Problems in Binding the Divalent-Cation Tolerance Protein CutA with a Nanobody

The target is the divalent-cation tolerance protein CutA from Bdellovibrionales.

Target sequence, numbered straight through from its first residue: MNKSLSKIIFCYSPFPNREEALNIAKKLKDQKLIACANVLSEGTSVFEWDGQIHEDAEVYVVFKTTLERSEDFVRTLEELHPYEVPAIVVLEAQANLSYAQWVKEQVTS

Starting nanobody, the first baseline, numbered the same way: QVQLVESGGGLVQAGGSLRLSCAASGRTGFRAYAGWFRQAPGKEREFVAAIRKRSGTTYYADSVKGRFTISRDNAKNTVYLQMNSLKPEDTAVYYCAALALYDDGDELTLYVDYWGQGTQVTVSS

Predicted complex (target, then binder):
């Protein structure tokens, strides 16, 4: 059985906590820059900063949007993001047609 | 561990000037904003000024506009508060903070992760 797929944007970005992640997700949704945001349970990030290894609690968010909205979405998220140098990792992904259409409808005026 | 270190406090005559410094390192450098708050004896801690480290956009409490200037040296990860035309009512412990700030047009929402230990500023008449 052949299945048709369509492209969406899948974006990963860590946040310092759930409250700020939800606040920012709602602002982006209100501007029709995203179809949805999945705010995951808190996890631990391991990284090096200023010569030291850190283990910090973070909340990971997945944003879904379209290629057409992606430049405005990334720019706006970077402006709003609570980190000075946020990770905003954008992937082009293939999704089932009904979901991809729904994503498009959520970000179209 | 807390990595915000204030300096520059002291005693000054009314009308004088002081410059506060706050050096940030480690985790405290992650927040988009750095700022200053103050707490006078018997009062609640209040917002004074904030700066968005990457853009340089600034916010000030009404009581200090035109007299205080916040600035940042990105290379040193240090934030300054230049305090001019000091008044006795500016007497307080001044705290450096690492924070996020959201401006809704009517009010500011502040999320402070880290506070410094504070530095005393005393303005005599």

The structures here are computer models, and whether each change helps or hurts binding is likewise a computed prediction that no experiment has confirmed.

Consider a first mutant with three replacements: isoleucine in place of Phe30 and histidine in place of Arg31, both in the first binding loop (CDR1), and arginine in place of Tyr102 in the third (CDR3). How does it compare with the starting nanobody?

Result: This mutant is predicted to bind much more weakly, so the baseline is unchanged. In the baseline, Phe30 packs on the target's Phe47 and Trp49, Arg31 forms a salt bridge with the target's Glu20, and Tyr102 hydrogen-bonds to that same Glu20. The mutant's modelled pose is not reliable, so its new contacts cannot be read. One plausible factor is the loss of aromatic surface at position 30, but three changes came together and none can be blamed alone.

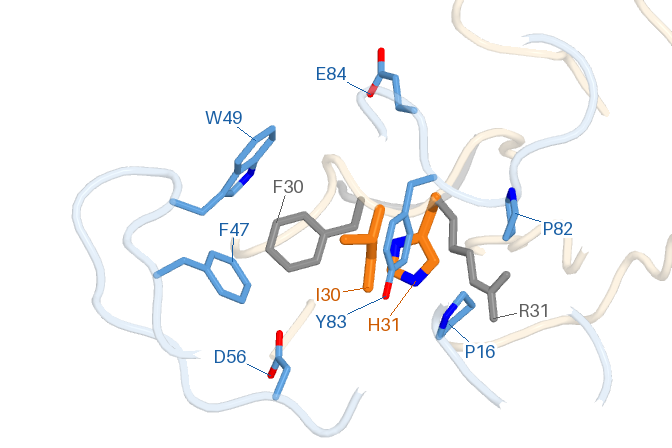
Isoleucine in place of Phe30 and histidine in place of Arg31, laid onto the earlier design's pose, with old side chains gray, new ones orange and target residues, including Phe47, Trp49 and Glu84, blue. These views use one predicted model apiece and draw its polar contacts as dashes; only those that persist from model to model count as bonds in the text.

Now take methionine in place of Phe30, valine in place of Ala32, also in CDR1, and tyrosine in place of Lys53 in the second loop (CDR2). Does this mutant gain or lose?

Result: It is predicted to bind more weakly, and the baseline stands. Lys53 starts out in a salt bridge with the target's Glu84, while the backbone of Ala32 hydrogen-bonds to the backbone of the target's Pro82. Tyrosine carries no positive charge, so a lost charge pairing at position 53 may contribute. The model gives no dependable placement for the new side chains, and the three effects cannot be separated.

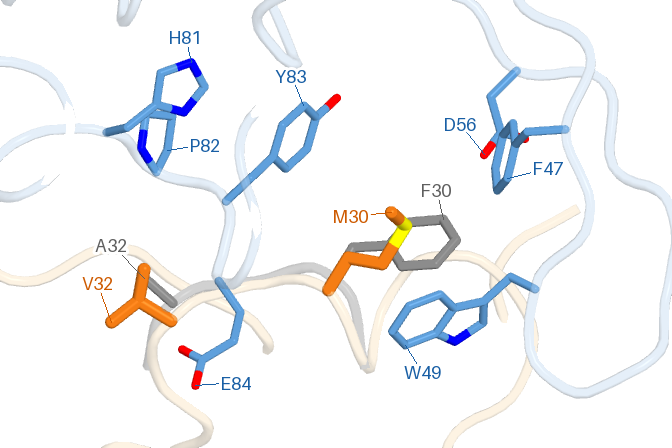
Methionine in place of Phe30 and valine in place of Ala32, near the target's Phe47, Trp49, Pro82 and Glu84.

What happens with leucine in place of Phe30, serine in place of Tyr102 and valine in place of Tyr111, the last two being in CDR3?

Result: The prediction is weaker binding than the baseline, which is kept. Tyr102 hydrogen-bonds to the target's Glu20 and packs on its Ile24; Tyr111 hydrogen-bonds to the target's Glu19 and packs on Glu19 and Glu20. Valine has no polar group in its side chain, so the Tyr111 hydrogen bond is probably lost. Without a trustworthy pose, that remains an inference, and the share of each replacement is unknown.

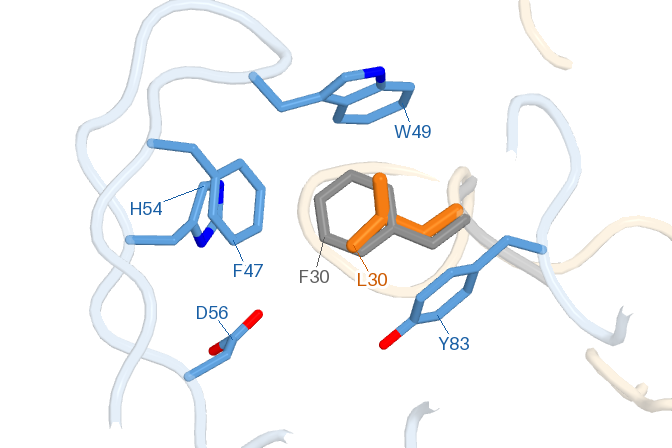
Leucine in place of Phe30, near the target's Phe47, Trp49, His54, Asp56 and Tyr83.

The next mutant carries histidine in place of Gly26, lysine in place of Phe30 and tyrosine in place of Ala32, all in CDR1. Is the trio favorable?

Result: No; it is predicted to bind more weakly than the baseline, which stays in place. Gly26 has only slight contact with the target's Trp49 and Asp50, and Ala32 is a small residue beside Pro82. Two much larger side chains at these positions may crowd the loop. The pose is too uncertain to show whether they do, or whether Lys30 reaches any acidic residue.

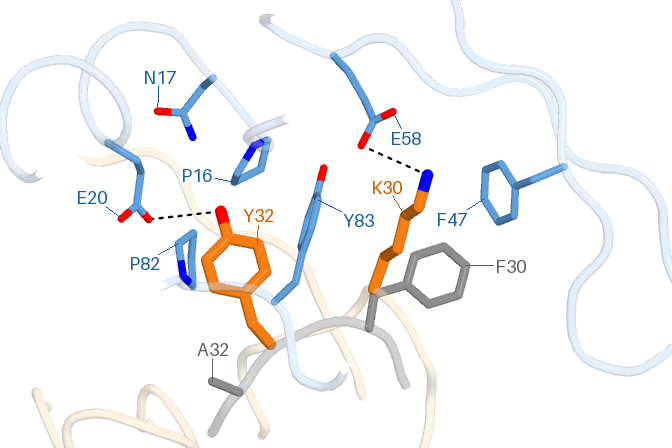
Lysine in place of Phe30 and tyrosine in place of Ala32, near the target's Glu20, Phe47, Glu58, Pro82 and Tyr83.

Suppose tyrosine takes the place of Arg54 in CDR2 and tryptophan the place of Tyr111 in CDR3. Can two large aromatic side chains do the work of the originals?

Result: Not according to the prediction, which is for weaker binding; the baseline remains. Arg54 forms a salt bridge with the target's Glu78, and its side chain hydrogen-bonds to the backbone of Glu84. Tyrosine is uncharged at this position, so losing the pairing with Glu78 is a likely cost. What Trp111 does is unclear, since the new pose is not well defined.

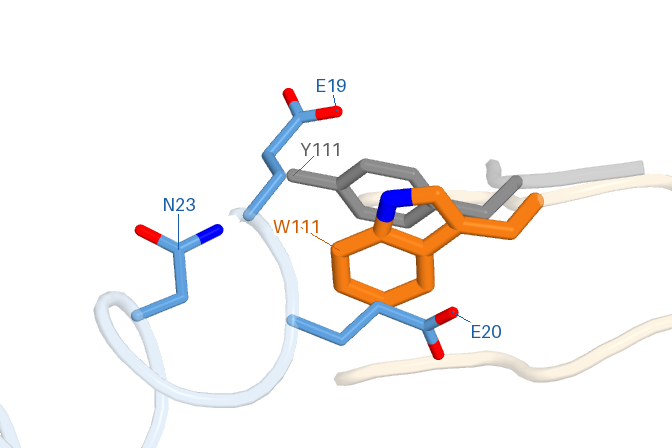
Tryptophan in place of Tyr111, near the target's Glu19, Glu20 and Asn23.

Another pair puts phenylalanine in place of Arg27 in CDR1 and tyrosine in place of Arg52 in CDR2. How does the mutant fare?

Result: It is predicted to bind more weakly, and the baseline holds. Arg27 packs on the target's Asp56 and forms a salt bridge with it; the side chain of Arg52 hydrogen-bonds to the backbone of Glu78 and Glu79. Both replacements remove a positive charge facing an acidic part of the target, which plausibly accounts for some of the loss. The model does not settle the new contacts.

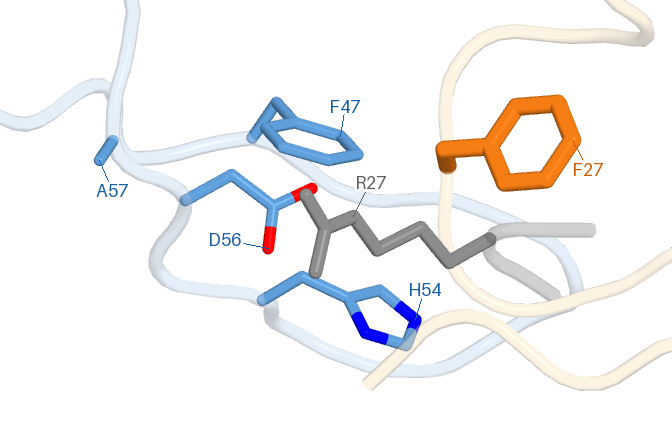
Phenylalanine in place of Arg27, near the target's Phe47, His54, Asp56 and Ala57.

Consider tyrosine in place of Arg27, together with glutamate in place of Ala100 and lysine in place of Tyr102 in CDR3. Is this mutant stronger or weaker?

Result: Weaker, and by a wide margin in the prediction, so nothing is carried forward. In the baseline, Ala100 packs on the target's Pro82 and Tyr102 contacts Glu20 and Ile24. A negative charge at position 100 could be repelled by the nearby acidic Glu20. That is only one candidate among three changes, and the mutant's pose is unreliable.

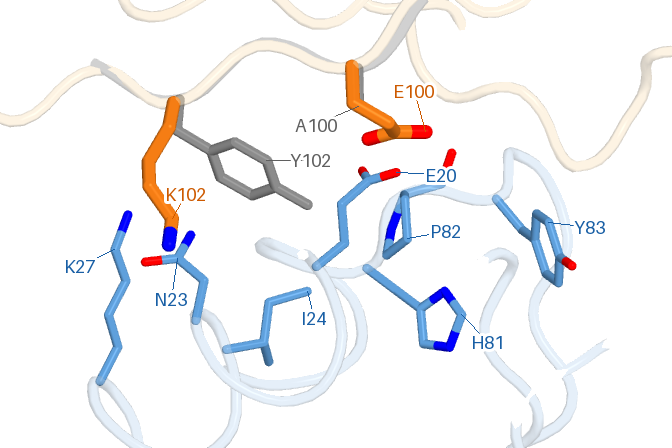
Lysine in place of Tyr102 and glutamate in place of Ala100, laid onto the earlier design's pose, near the target's Glu20, Ile24 and Pro82.

What is the effect of asparagine in place of Gly29, phenylalanine in place of Arg31 and arginine in place of Tyr102?

Result: The mutant is predicted to bind more weakly, leaving the baseline as it was. Gly29 makes only marginal contact with the target's Trp49 and Glu84, but Arg31 packs on Pro16 and pairs with Glu20. Phenylalanine cannot keep that charge pairing, a probable contributor. No firm pose shows whether Arg102 offers any compensation.

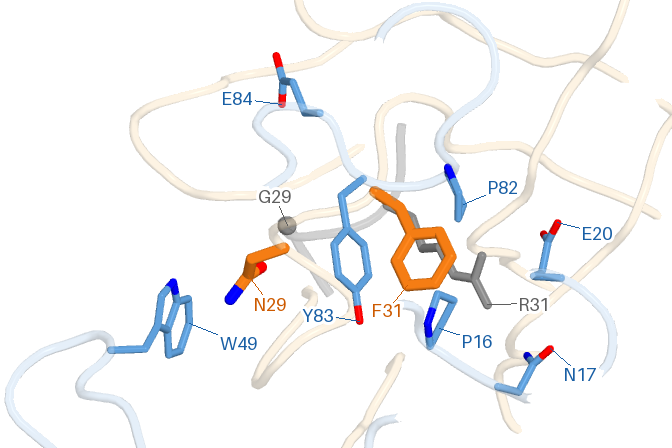
Phenylalanine in place of Arg31 and asparagine in place of Gly29, near the target's Pro16, Glu20, Trp49 and Glu84.

A further mutant combines tyrosine in place of Arg27, arginine in place of Lys53 and arginine in place of Tyr102. Does the added positive charge in CDR3 pay off?

Result: Not in this company: predicted binding is weaker, and the baseline is retained. Arg53 keeps the positive charge that Lys53 uses to pair with the target's Glu84, so charge alone gives no reason to fault it. Tyr27 loses the charge that meets Asp56, a more likely cost. The pose is too uncertain to explain the outcome further.

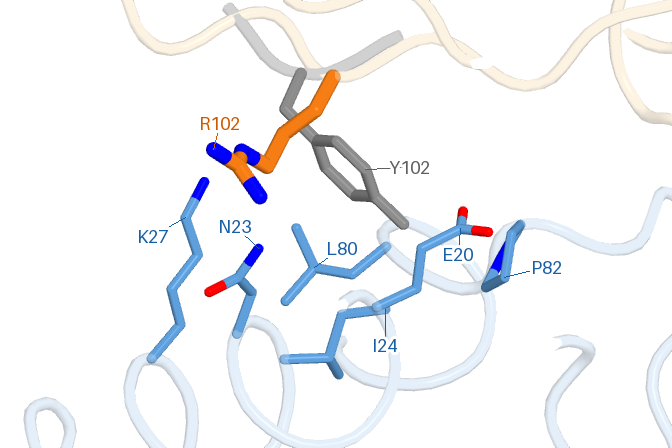
Arginine in place of Tyr102, near the target's Glu20, Ile24, Leu80 and Pro82.

Next, serine replaces Arg27, glycine replaces Arg31 and asparagine replaces Ala100. What do these smaller or uncharged side chains do?

Result: This mutant is predicted to bind much more weakly, so the baseline does not move. Arg27 and Arg31 form salt bridges with the target's Asp56 and Glu20 respectively, and neither serine nor glycine can replace them. Losing two charge pairings at once is a reasonable explanation for a large drop, although Asn100 may also matter. The new arrangement is not modelled with confidence.

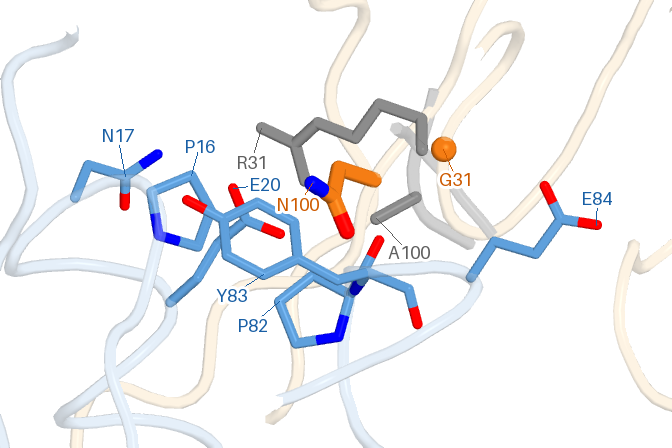
Glycine in place of Arg31 and asparagine in place of Ala100, laid onto the earlier design's pose, near the target's Pro16, Glu20 and Pro82.

Now arginine replaces Phe30 in CDR1, while serine replaces Ala100 and lysine replaces Leu110 in CDR3. Where does this mutant stand?

Result: It is predicted to bind more tightly and becomes the new baseline, carrying all three replacements. Arg30 still packs on the target's Phe47 and Trp49 and keeps the backbone hydrogen bond to Glu84, while adding contact with Tyr83 and salt bridges with Asp56 and Glu58. Ser100 gains a hydrogen bond to Glu20 and still packs on Pro82. Lys110 has no steady contact. Elsewhere Arg52 gains a salt bridge with Glu79, but Lys53 loses its pairing with Glu84, and Tyr102 loses its contacts with Glu20 and Ile24. The new charge pairings at position 30 probably help, though the trio's gain cannot be divided.

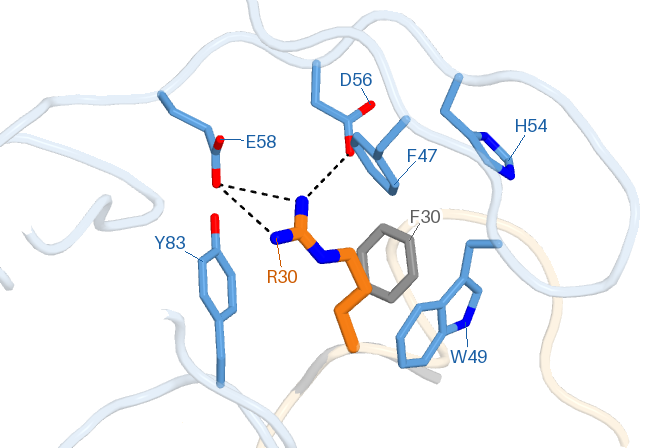
Arginine in place of Phe30, near the target's Phe47, Trp49, Asp56, Glu58 and Tyr83.

From this baseline, leucine replaces Ala32, tyrosine replaces Arg52 and lysine replaces Arg54. Is the change tolerated?

Result: Predicted binding is much weaker, and the baseline is kept. Arg52 and Arg54 form salt bridges with the target's Glu79 and Glu78, and Ala32 packs on Pro82. Tyr52 gives up a positive charge, a likely part of the loss; Lys54 retains one, so charge does not explain any harm there. The modelled pose is not dependable enough to say more.

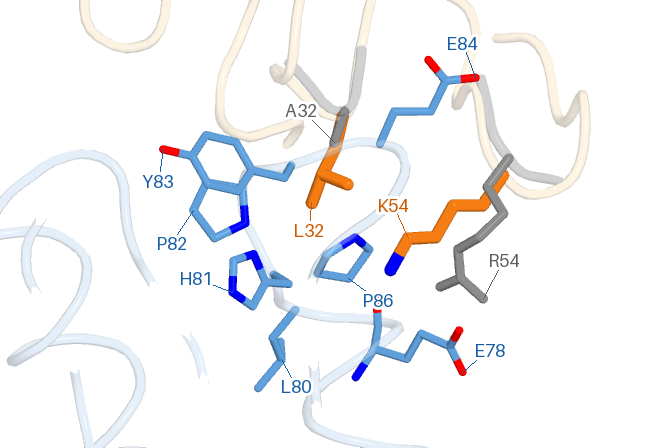
Lysine in place of Arg54 and leucine in place of Ala32, laid onto the earlier design's pose, near the target's Glu78, Pro82 and Glu84.

What if lysine replaces Arg52 in CDR2 and alanine replaces Asp113 in CDR3?

Result: The mutant is predicted to bind much more tightly and becomes the baseline, with both replacements carried forward. Lys52 has only slight contact with the target's Glu79, so the arginine's salt bridge and backbone hydrogen bonds are gone. Ala32 also loses its packing on Pro82. Asp113, however, had placed a negative charge close to the target's Glu20, and alanine removes it. Relief of that repulsion is the likeliest reason for the gain, though the two changes were not tested apart.

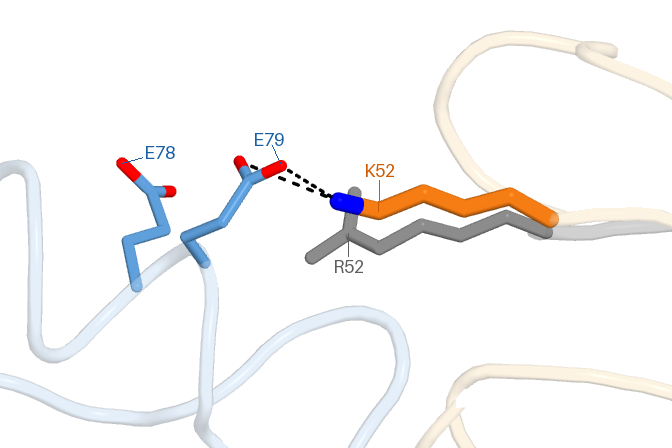
Lysine in place of Arg52, near the target's Glu78 and Glu79.

Leucine now replaces both Arg30 and Arg31 in CDR1. What becomes of the binding?

Result: It is predicted to be much weaker, and the baseline is unchanged. Arg30 pairs with the target's Asp56 and Glu58, and Arg31 with Glu20. Leucine has no charge to offer these acids, which plausibly explains the large drop. The two positions are not separated, and the mutant lacks a reliable pose.

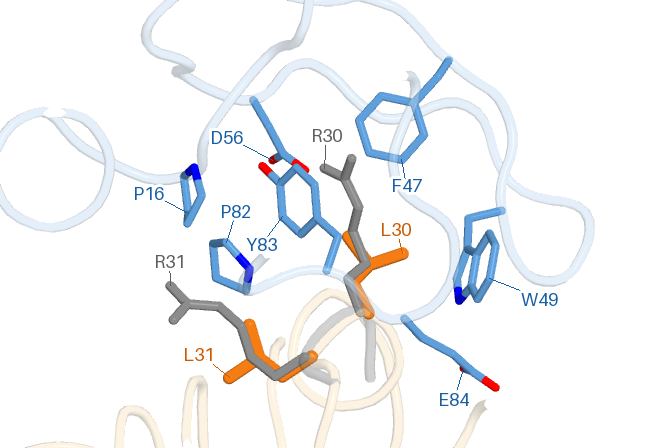
Leucine in place of Arg30 and Arg31, near the target's Pro16, Asp56, Tyr83 and Glu84.

Another mutant has leucine in place of Arg27, threonine in place of Arg31 and proline in place of Leu101 in CDR3. Does it hold up?

Result: No; the prediction is for much weaker binding, and the baseline stays. Here the side chain of Arg27 hydrogen-bonds to the backbone of the target's Pro16 and Ala57, Arg31 pairs with Glu20, and Leu101 packs on Leu80. The loss of two positive charges is a probable factor. Pro101 may add to it, but the uncertain pose cannot show how.

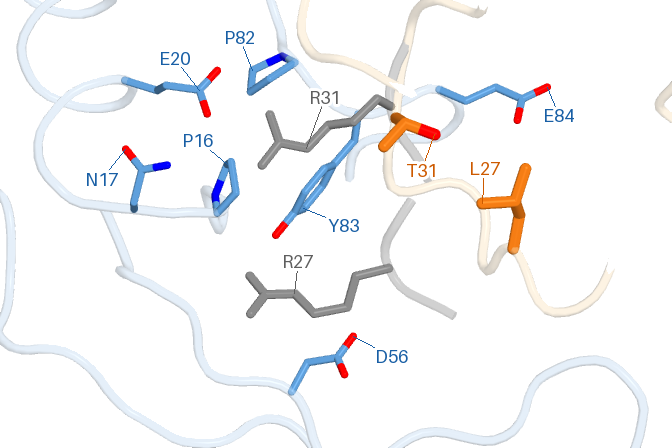
Threonine in place of Arg31 and leucine in place of Arg27, near the target's Pro16, Glu20 and Asp56.

Take alanine in place of Gly26 in CDR1, with phenylalanine in place of Leu101 and glutamate in place of Thr109 in CDR3. Which way does the prediction point?

Result: The mutant is predicted to bind more tightly, and its three replacements join the baseline. Ala26 packs on the target's Trp49 and His54, where glycine had only slight contact. Phe101 keeps the packing on Leu80, and Glu109, like Thr109, has no steady contact. The small added side chain at position 26 may help, but the contacts do not show how the gain is shared.

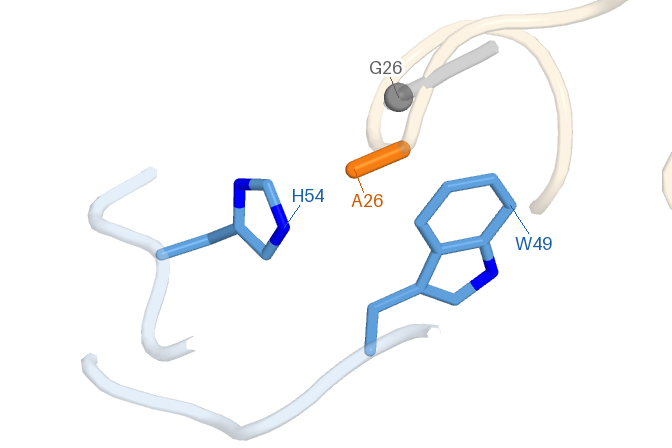
Alanine in place of Gly26, near the target's Trp49 and His54.

Finally, glycine replaces Ala26, asparagine replaces Ala32 and histidine replaces Arg54. How does this mutant compare with the baseline?

Result: It is predicted to bind much more weakly, so the baseline is retained. Gly26 loses the contacts with the target's Trp49 and His54. Asn32 keeps the backbone hydrogen bond to Pro82 and packing on Tyr83, and adds contact with Glu84. His54 hydrogen-bonds to the backbone of Glu84 but loses the salt bridge with Glu78, while Arg27 gains a hydrogen bond to the backbone of Ala57. The lost charge pairing at position 54 is a likely cost, but its share is not isolated.

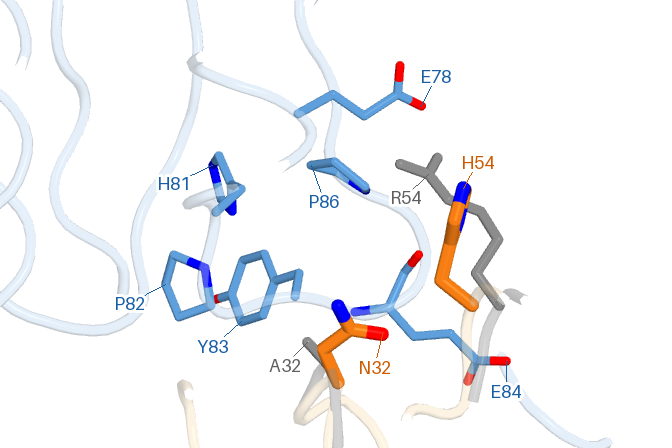
Asparagine in place of Ala32 and histidine in place of Arg54, near the target's Glu78, Pro82, Tyr83 and Glu84.

The best design overall is therefore the baseline that entered this last comparison, predicted to bind much more tightly than the starting nanobody. It carries Ala26, Arg30, Lys52, Ser100, Phe101, Glu109, Lys110 and Ala113.

Final nanobody sequence: QVQLVESGGGLVQAGGSLRLSCAASARTGRRAYAGWFRQAPGKEREFVAAIKKRSGTTYYADSVKGRFTISRDNAKNTVYLQMNSLKPEDTAVYYCAALSFYDDGDELEKYVAYWGQGTQVTVSS

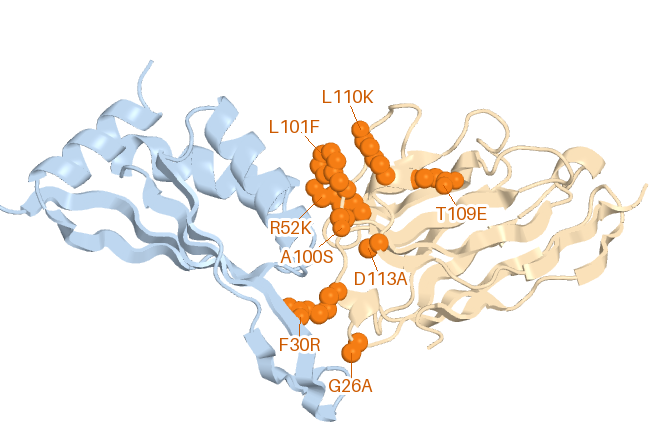
The whole final complex, with the target pale blue, the nanobody pale orange and the side chains that differ from the start shown as orange spheres.

What does this target want from a binder? The predictions favor positive charge opposite its many acidic residues. In the final model, Arg27 meets the target's Asp56, Arg30 meets Asp56 and Glu58, Arg31 meets Glu20, and Arg54 meets Glu78. Every mutant that replaces Arg27, Arg31 or Arg54 is predicted to bind more weakly, including the one with lysine at position 54. At position 30, arginine appears in the improved designs, whereas isoleucine, methionine, leucine and lysine all appear in weaker ones. Position 52 accepts lysine, which pairs with Glu79 in the final model, but both mutants with tyrosine there do worse.

Small side chains suit the tighter spots. Alanine at position 26 packs on Trp49 and His54, and alanine at position 32 sits beside Pro82 and Tyr83; valine, tyrosine, leucine and asparagine at position 32 all occur in weaker mutants. Serine at position 100 can hydrogen-bond to Glu20 while packing on Pro82, and a hydrophobic residue at position 101, leucine or phenylalanine, packs on Leu80.

The main thing to avoid is negative charge close to Glu20, as the removal of Asp113 suggests. Uncharged replacements for the pairing arginines also look unwise. The gains from Glu109 and Lys110, if any, have no explanation in the contacts. Because every mutant combines several replacements, these are patterns the predictions favor, not proven effects of single residues.